Target, a monooxygenase from Chloroflexota: MSDMLLQLNFKYNVTSAEYEGAVSPLADQFAAVPGLRWKIWMINETESEAGGIYLFEDEASLKALLESELAAGVMAHPALSDFSVKTFAVMDALTVVTRGPVG

Starting binder, a nanobody (VHH): QVQLQESGGGLVQPGGSLRLSCAASGSITSRDTPGWYRQAPGKQREPVAISAAGGGTNYAEPVKGRFTISRDNAQNKVYLQMNSLKPEDTAVYYCWLLSIREISISWGQGTQVTVSS

Structure prediction before any mutation:
Amino acid sequence: MSDMLLQLNFKYNVTSAEYEGAVSPLADQFAAVPGLRWKIWMINETESEAGGIYLFEDEASLKALLESELAAGVMAHPALSDFSVKTFAVMDALTVVTRGPVG
Amino acid sequence: QVQLQESGGGLVQPGGSLRLSCAASGSITSRDTPGWYRQAPGKQREPVAISAAGGGTNYAEPVKGRFTISRDNAQNKVYLQMNSLKPEDTAVYYCWLLSIREISISWGQGTQVTVSS
């Protein structure tokens, strides 16, 4: 019930290989984000779009990420643009039936 | 949803200055992240300046030392001071806001800046 999903996506203007190389060093930093249970890293090479689905313990942890220097660095990165933010509550009972990774 | 409206664009000679203003329909607090993007003809929209929560600022490399982002939270405004303008700075400039209260991103309509002799 308190868990919250963040969908944060953007366009990149470099090759997909360059994008992966640029973001790979950030994985440990994201793993250390307080209140982040997991992040699924997403890419659509055809559309040059990337981003992630994040599961947070609560809304406060989600907001703390968006306020952080880590997020500011991503949003200011010259290779990235057209940022999109959406948030969702987890529909727990349905998610459990389909074995969604919410636990 | 916060709505944003830019003003202050126009025609200016190389070496000149302009100050862009962005008025927000709702509160801008120190937790929010406002910024400016630009789009030159035939190019993708690119970030120009971001004012992070906590006070840090980030600038695109071509504008460092020439452009300054600032905000007046009491008046719900964001500014972009553009000095030493070059023809390469010609673009539509968009105000942008990540609102923490709403957890949402808003874009302005854009204001044209043209640097030409």

The site combines helical target residues between Glu59 and Ala76, a loop leading to Phe83, and a strand from Ser84 to Thr87. The starting binder lays its CDR3 loop across helix and strand, while CDR1, CDR2 and the framework add contacts around it. Numbering is sequential along each chain, not by an antibody scheme.

All structures and binding effects here are computed predictions, not experimental measurements. Each variant is built from and compared with the baseline, the best design so far. Mutations are always in the binder.

## Variant 1: A53P

Is the A53P variant predicted to hold the target more tightly?

Result: Seemingly not; its grip stays similar. In CDR2, proline rests against target Glu67 just as alanine does, and binder Ile50 picks up target Met75 without evident benefit. The baseline keeps Ala53.

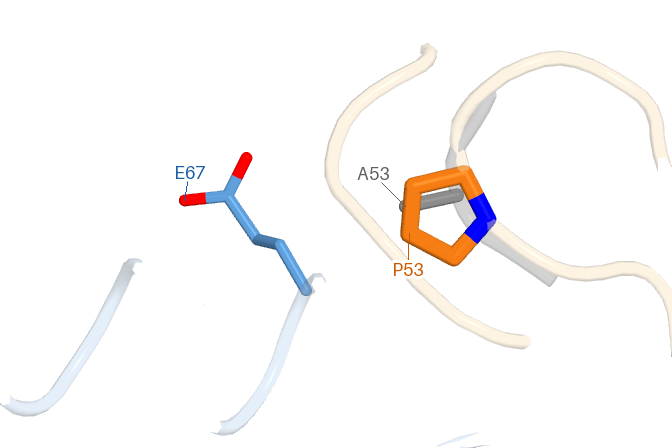
A53P beside target Glu67, with the old side chain gray, the new one orange and target residues blue, as in all close-ups. Each close-up shows one of several predicted models, with close polar atoms joined by dashes; the text counts only contacts that most of the models share.

## Variant 2: A52F

Does A52F compromise predicted binding?

Result: No, it improves it. Ala52 in CDR2 only grazes target Ala72, whereas phenylalanine packs against it. The larger ring probably covers nonpolar helix surface that a methyl group can hardly reach. Phe52 joins the baseline.

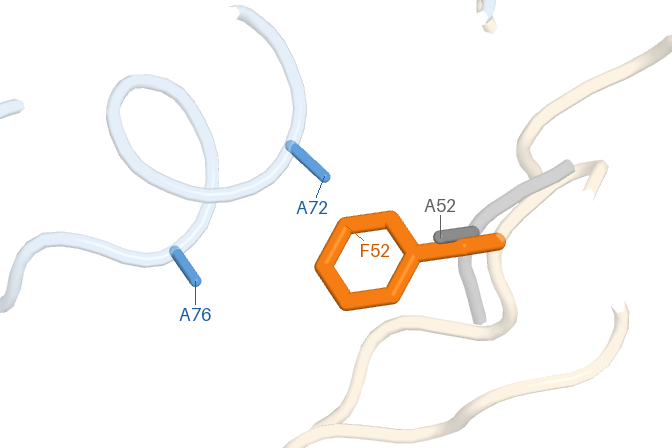
A52F with target Ala72 and Ala76.

## Variant 3: G56R, E102D, I103L, I105S

Is combining G56R, E102D, I103L and I105S likely to harm binding?

Result: No, it is predicted to be beneficial. In CDR3, Ile105 lies against target Phe83, Ser84 and Val85. Its replacement, serine, concentrates on Val85, hydrogen bonding to that residue's backbone through both its own backbone and its hydroxyl. Leu103 keeps isoleucine's packing on target Glu59, Lys63 and Thr87, loses Leu62, and adds a backbone hydrogen bond to Thr87.

Arg56 in CDR2 and Asp102 in CDR3 only brush the target, at positions that had no steady contact. Elsewhere, binder Arg45 engages target Ser81 and Asp82, binder Trp96 hydrogen bonds to the Phe83 backbone, and binder Arg31 loses its packing on Glu67. Closer pairing with the target strand may explain the gain, but no single mutation can take the credit. All four are carried forward.

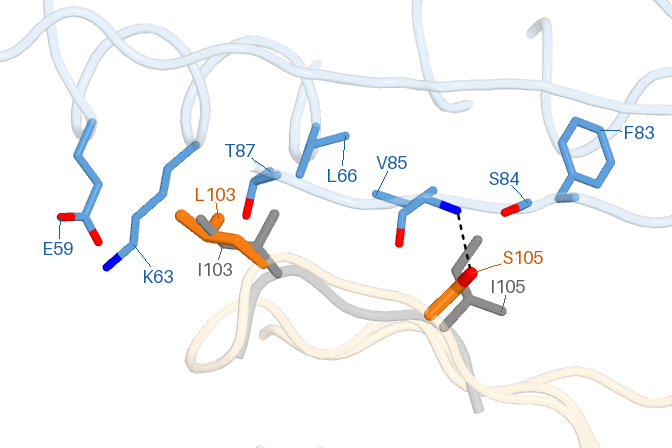
I103L and I105S with target Glu59, Lys63, Phe83, Val85 and Thr87.

## Variant 4: R56Y, D102Y

Are R56Y and D102Y together positive, negative or null for predicted affinity?

Result: Null, most likely. Tyr56 gives up arginine's faint contact with target Glu69 and Ala72, and Tyr102 skims target Thr87 as aspartate does. Neither ring finds a surface to settle on, and the baseline stands.

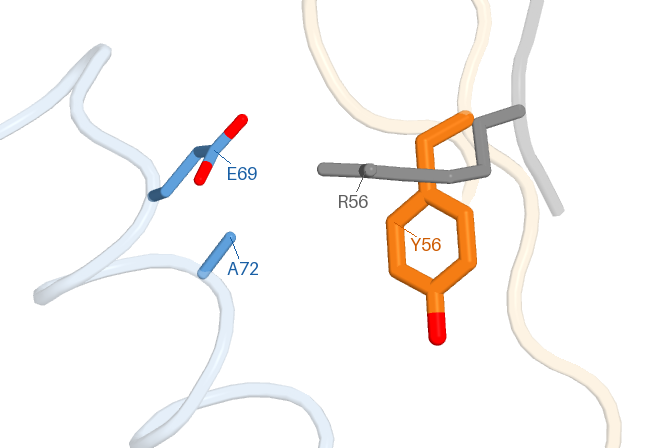
R56Y with target Glu69 and Ala72.

## Variant 5: R56K, D102E, L103V, S105Y

Does the variant with R56K, D102E, L103V and S105Y enhance predicted binding?

Result: No, it reduces it sharply. The variant has no reliable placement on the target, so its contacts cannot be read. Valine shortens the side chain that lies between target Glu59, Lys63 and Thr87, and tyrosine puts a large ring where serine bonds to Val85. These seem likelier causes than the conservative swaps at 56 and 102, though none is isolated. The baseline is kept.

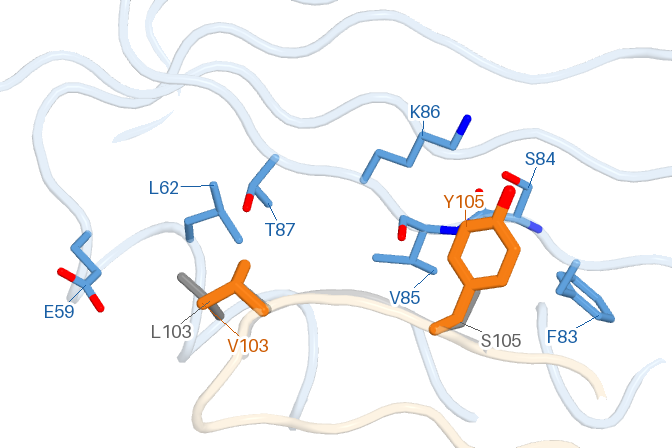
L103V and S105Y laid onto the earlier design's pose, near target Glu59, Leu62, Val85 and Thr87.

## Variant 6: W96I

Is the W96I variant expected to grip the target more tightly?

Result: Seemingly not; its grip loosens greatly, and no dependable pose emerges. Trp96 in CDR3 packs against target Met75 and Phe83 and hydrogen bonds to the Phe83 backbone. Isoleucine is hydrophobic too, but lacks the broad ring and its NH donor, which probably both matter. Trp96 stays.

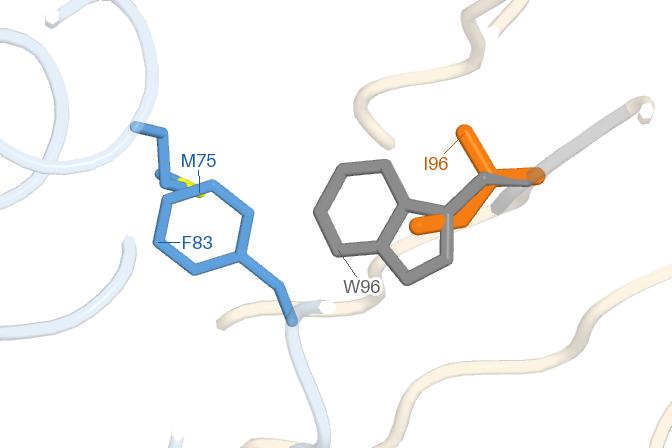
W96I laid onto the earlier design's pose, with target Met75 and Phe83.

## Variant 7: T33V, A53S

Do T33V and A53S compromise predicted binding relative to the baseline?

Result: No, they improve it. Neither position 33 in CDR1 nor 53 in CDR2 has steady target contact before or after. Binder Leu103 regains target Leu62, but the contacts do not explain how these mutations help. Both enter the baseline, in which binder Arg31 and Arg56 form salt bridges with target Glu67 and Glu69, respectively.

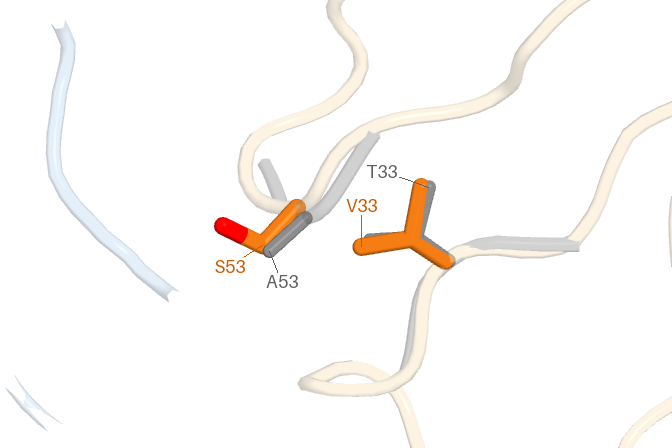
T33V and A53S, with no target residue close enough to be drawn.

## Variant 8: S105A

Is S105A likely to harm binding?

Result: Yes, the predicted harm is large. Alanine still touches target Val85, but the hydrogen bonding is gone, including the backbone pairing that alanine could in principle make. Binder Trp96 also loses its bond to target Phe83, and other packing shifts. The serine hydroxyl therefore seems to hold this stretch of CDR3 against the strand. Ser105 is retained.

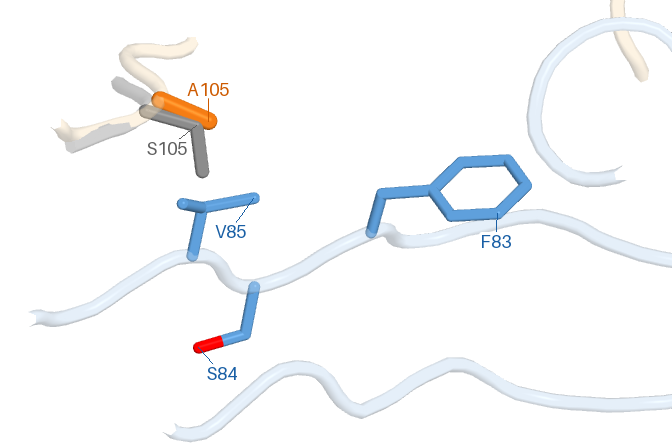
S105A with target Phe83, Ser84 and Val85.

## Variant 9: R56K, S105I

How do R56K and S105I together rate for predicted affinity?

Result: Strongly negative, most likely. Lys56 preserves the salt bridge with target Glu69. Ile105, the starting residue, packs on target Phe83 and Val85 but lacks serine's hydrogen bonds, and binder Phe52 slips off target Met75 and Ala76. Position 105 is the likelier cause, suggesting that nonpolar contact cannot replace those bonds. The baseline is unchanged.

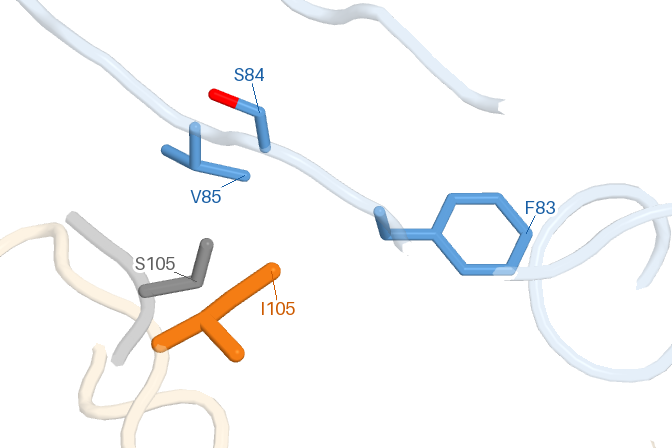
S105I with target Phe83, Ser84 and Val85.

## Variant 10: R31H, R56Y, L98A, S105L

Do R31H, R56Y, L98A and S105L enhance predicted binding?

Result: No, they reduce it greatly, leaving no trustworthy pose. The variant removes the arginines that pair with target Glu67 and Glu69, as well as the hydroxyl that bonds to Val85. It also trims CDR3's Leu98, which covers a hydrophobic patch of target Leu66, Met75 and Val85. Any of these losses could contribute, and none of the mutations is kept.

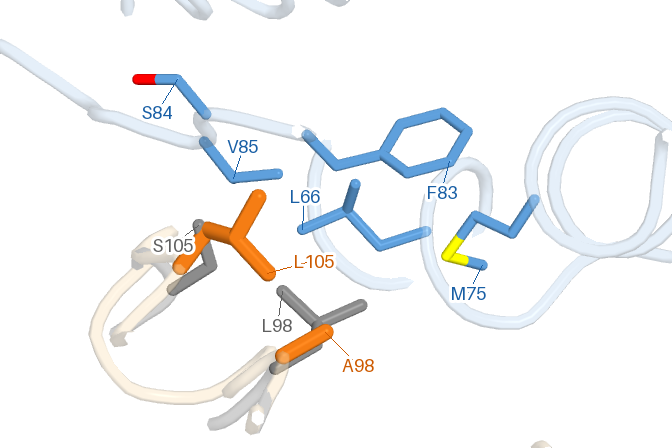
S105L and L98A laid onto the earlier design's pose, with target Leu66, Met75 and Val85.

## Variant 11: S104E

Is the S104E variant modelled to hold on more tightly?

Result: Seemingly not; its grip loosens. Serine and glutamate at this CDR3 position both make only glancing contact with target Val85. Farther away, binder Tyr37 and Pro47 lose target Ser81 and Pro78, while binder Ile50 gains Met75. The binder may sit slightly differently, but the local contacts offer no explanation. Ser104 remains.

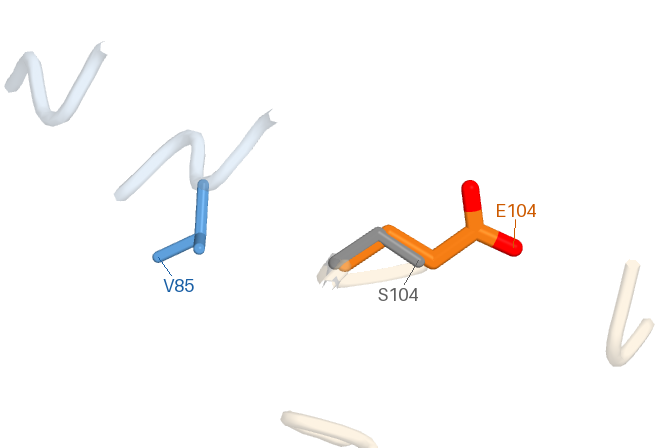
S104E beside target Val85.

## Variant 12: R56K, L103Q

Do R56K and L103Q compromise predicted binding?

Result: Yes, severely, and the binder's placement becomes uncertain. Leu103 nestles among target Glu59, Leu62, Lys63 and Thr87, where a polar amide probably suits the surrounding carbon atoms poorly. Lys56 can still reach target Glu69 in variant 9, so suspicion falls mainly on Gln103, without proof. The baseline stands.

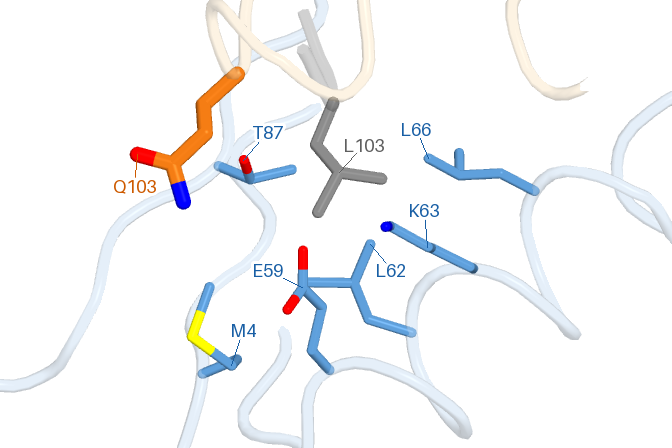
L103Q among target Glu59, Leu62, Lys63, Leu66 and Thr87.

## Variant 13: R31Y

Is R31Y likely to be harmful to binding?

Result: Yes, it is predicted to be very harmful. Arg31 in CDR1 forms a salt bridge with target Glu67, which the uncharged tyrosine hardly reaches. Binder Tyr37 also shifts from target Ser81 to Phe83. The lost charge pair is the simplest explanation, and Arg31 is kept.

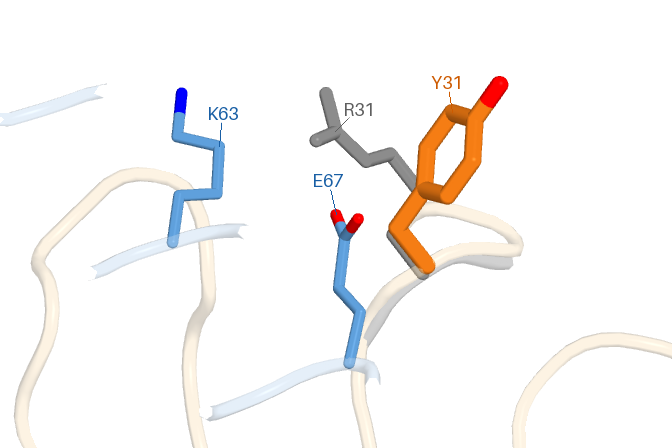
R31Y with target Lys63 and Glu67.

## Variant 14: S105T

Is S105T positive, negative or null for predicted affinity?

Result: Negative, most likely, though less so than S105A. Threonine preserves the hydrogen bonding to target Val85 and adds packing on Ser84. However, binder Trp107 loses its bond to the target Phe83 backbone, and binder Pro47 leaves Pro78. The extra methyl group may nudge neighboring residues out of place. Ser105 stays.

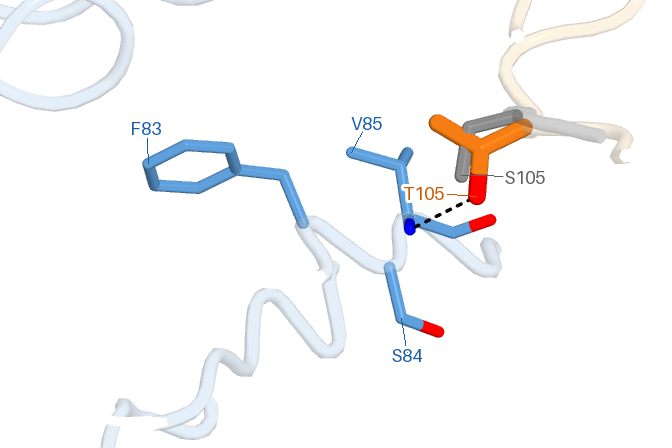
S105T with target Phe83, Ser84 and Val85.

## Variant 15: R56S, W96V

Does the variant with R56S and W96V enhance predicted binding?

Result: No, it reduces it drastically, and no convincing pose is found. Serine cannot form the salt bridge with target Glu69, and valine cannot reproduce tryptophan's hold on target Met75 and Phe83. The outcome of W96I suggests that losing the ring could suffice, so the cost of R56S is unknown. Neither is adopted.

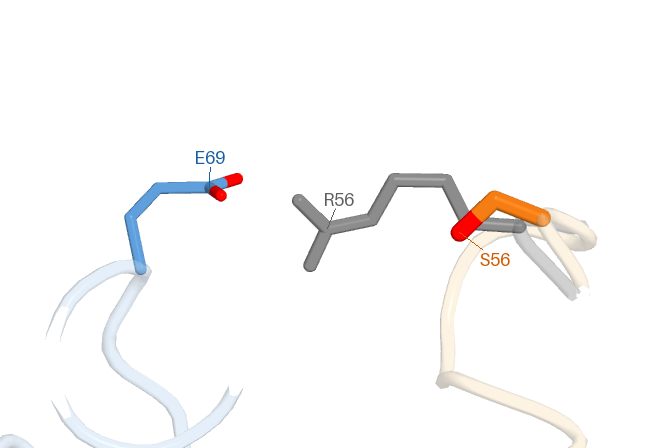
R56S laid onto the earlier design's pose, beside target Glu69.

## Variant 16: L103Y

Is the L103Y variant predicted to hold the target more tightly?

Result: Seemingly not; its grip is far weaker, with no reliable pose. Leucine fits between the target helix, at Glu59, Leu62 and Lys63, and the strand, at Thr87. A long, rigid ring with a polar tip probably fits that space badly. Leu103 is retained.

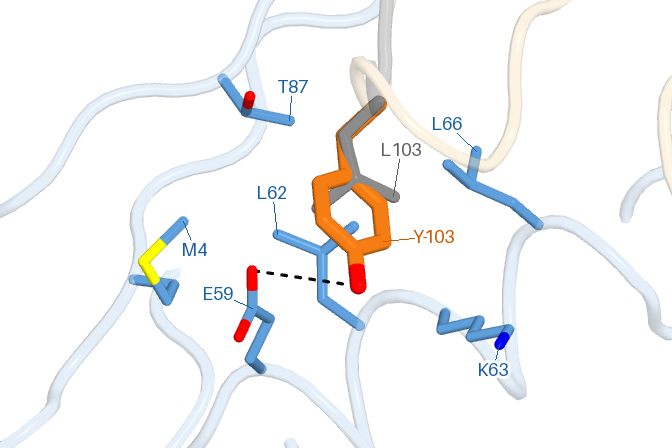
L103Y among target Met4, Glu59, Leu62, Lys63 and Thr87.

## Variant 17: I50W, L103G

Do I50W and L103G compromise predicted binding?

Result: Yes, heavily, and the complex cannot be placed with confidence. Glycine removes the side chain that packs against target Leu62 and its neighbors. Tryptophan adds bulk in CDR2, where Ile50 lightly touches target Met75 and Ala76. An empty pocket, crowding or both could be responsible. The baseline is unchanged.

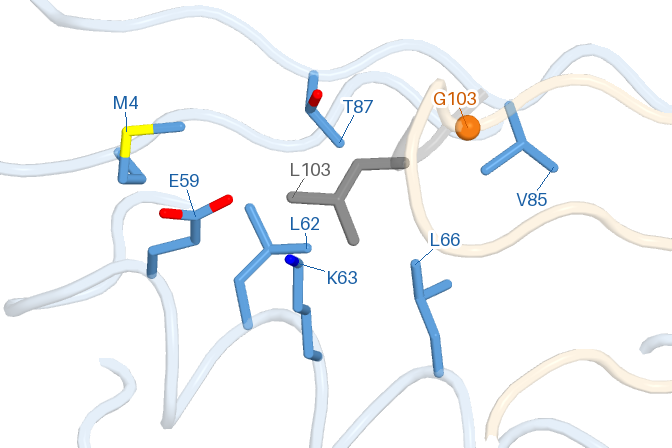
L103G with target Glu59, Leu62, Lys63 and Thr87.

## Variant 18: N58L, L103W

Are N58L and L103W together likely to harm binding?

Result: Yes, the expected harm is large, and no credible pose remains. Asn58 in CDR2 packs on target Ala76 and hydrogen bonds to its backbone, a bond that leucine's side chain cannot make. Trp103 is probably too large for the space beside target Leu62, as with tyrosine, but the two effects cannot be separated. Neither mutation is kept.

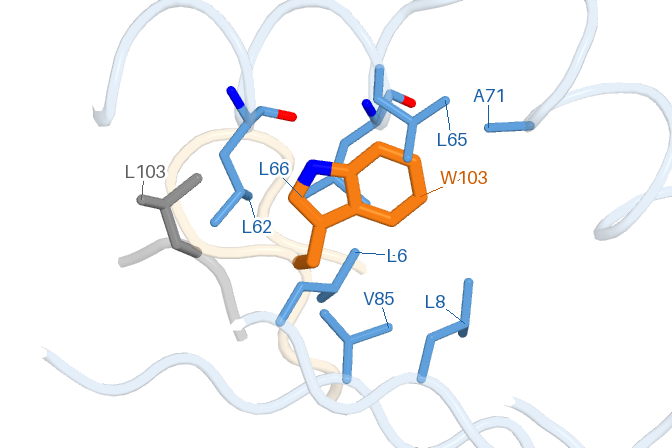
L103W laid onto the earlier design's pose, near target Leu6, Leu8, Leu62, Leu66 and Val85.

## What this target wants

The best design is variant 7, which carries T33V, A52F, A53S, G56R, E102D, I103L and I105S. It has a confidently modelled interface and is predicted to bind far better than the start.

Final sequence: QVQLQESGGGLVQPGGSLRLSCAASGSITSRDVPGWYRQAPGKQREPVAISFSGGRTNYAEPVKGRFTISRDNAQNKVYLQMNSLKPEDTAVYYCWLLSIRDLSSSWGQGTQVTVSS

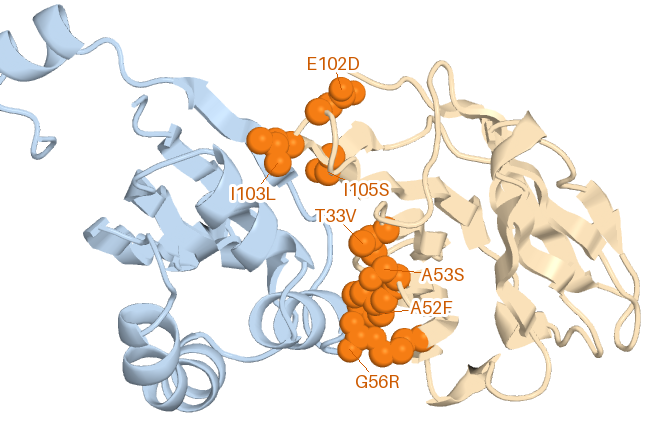
The final complex, with the target pale blue, the binder pale orange and side chains that differ from the start as orange spheres.

The predictions favor a CDR3 that hydrogen bonds to the target strand while packing against the helices. Binder position 105 wants a small hydroxyl side chain facing target Val85, with serine ahead of threonine. Position 103 wants a medium-sized aliphatic residue, leucine in the best design, between target Leu62 and Thr87. Position 96 wants tryptophan against target Met75 and Phe83.

Around this core, the predictions favor an aromatic Phe52 over target Ala72, Met75 and Ala76, and a positive Arg31 opposite Glu67. Binder Leu98, Asn58 and Arg56 also make chemically sensible contacts, but are never mutated alone. The framework extends the interface, with Arg45 and Trp107 meeting target Ser81 to Phe83. Val33 and Ser53 help as a pair for unclear reasons.

The predictions argue against losing the hydroxyl or adding bulk at 105, shrinking Trp96, replacing Arg31 with tyrosine, or placing glutamate at 104. At 103, every variant with a smaller, polar or aromatic residue fares far worse, although only tyrosine is tried alone.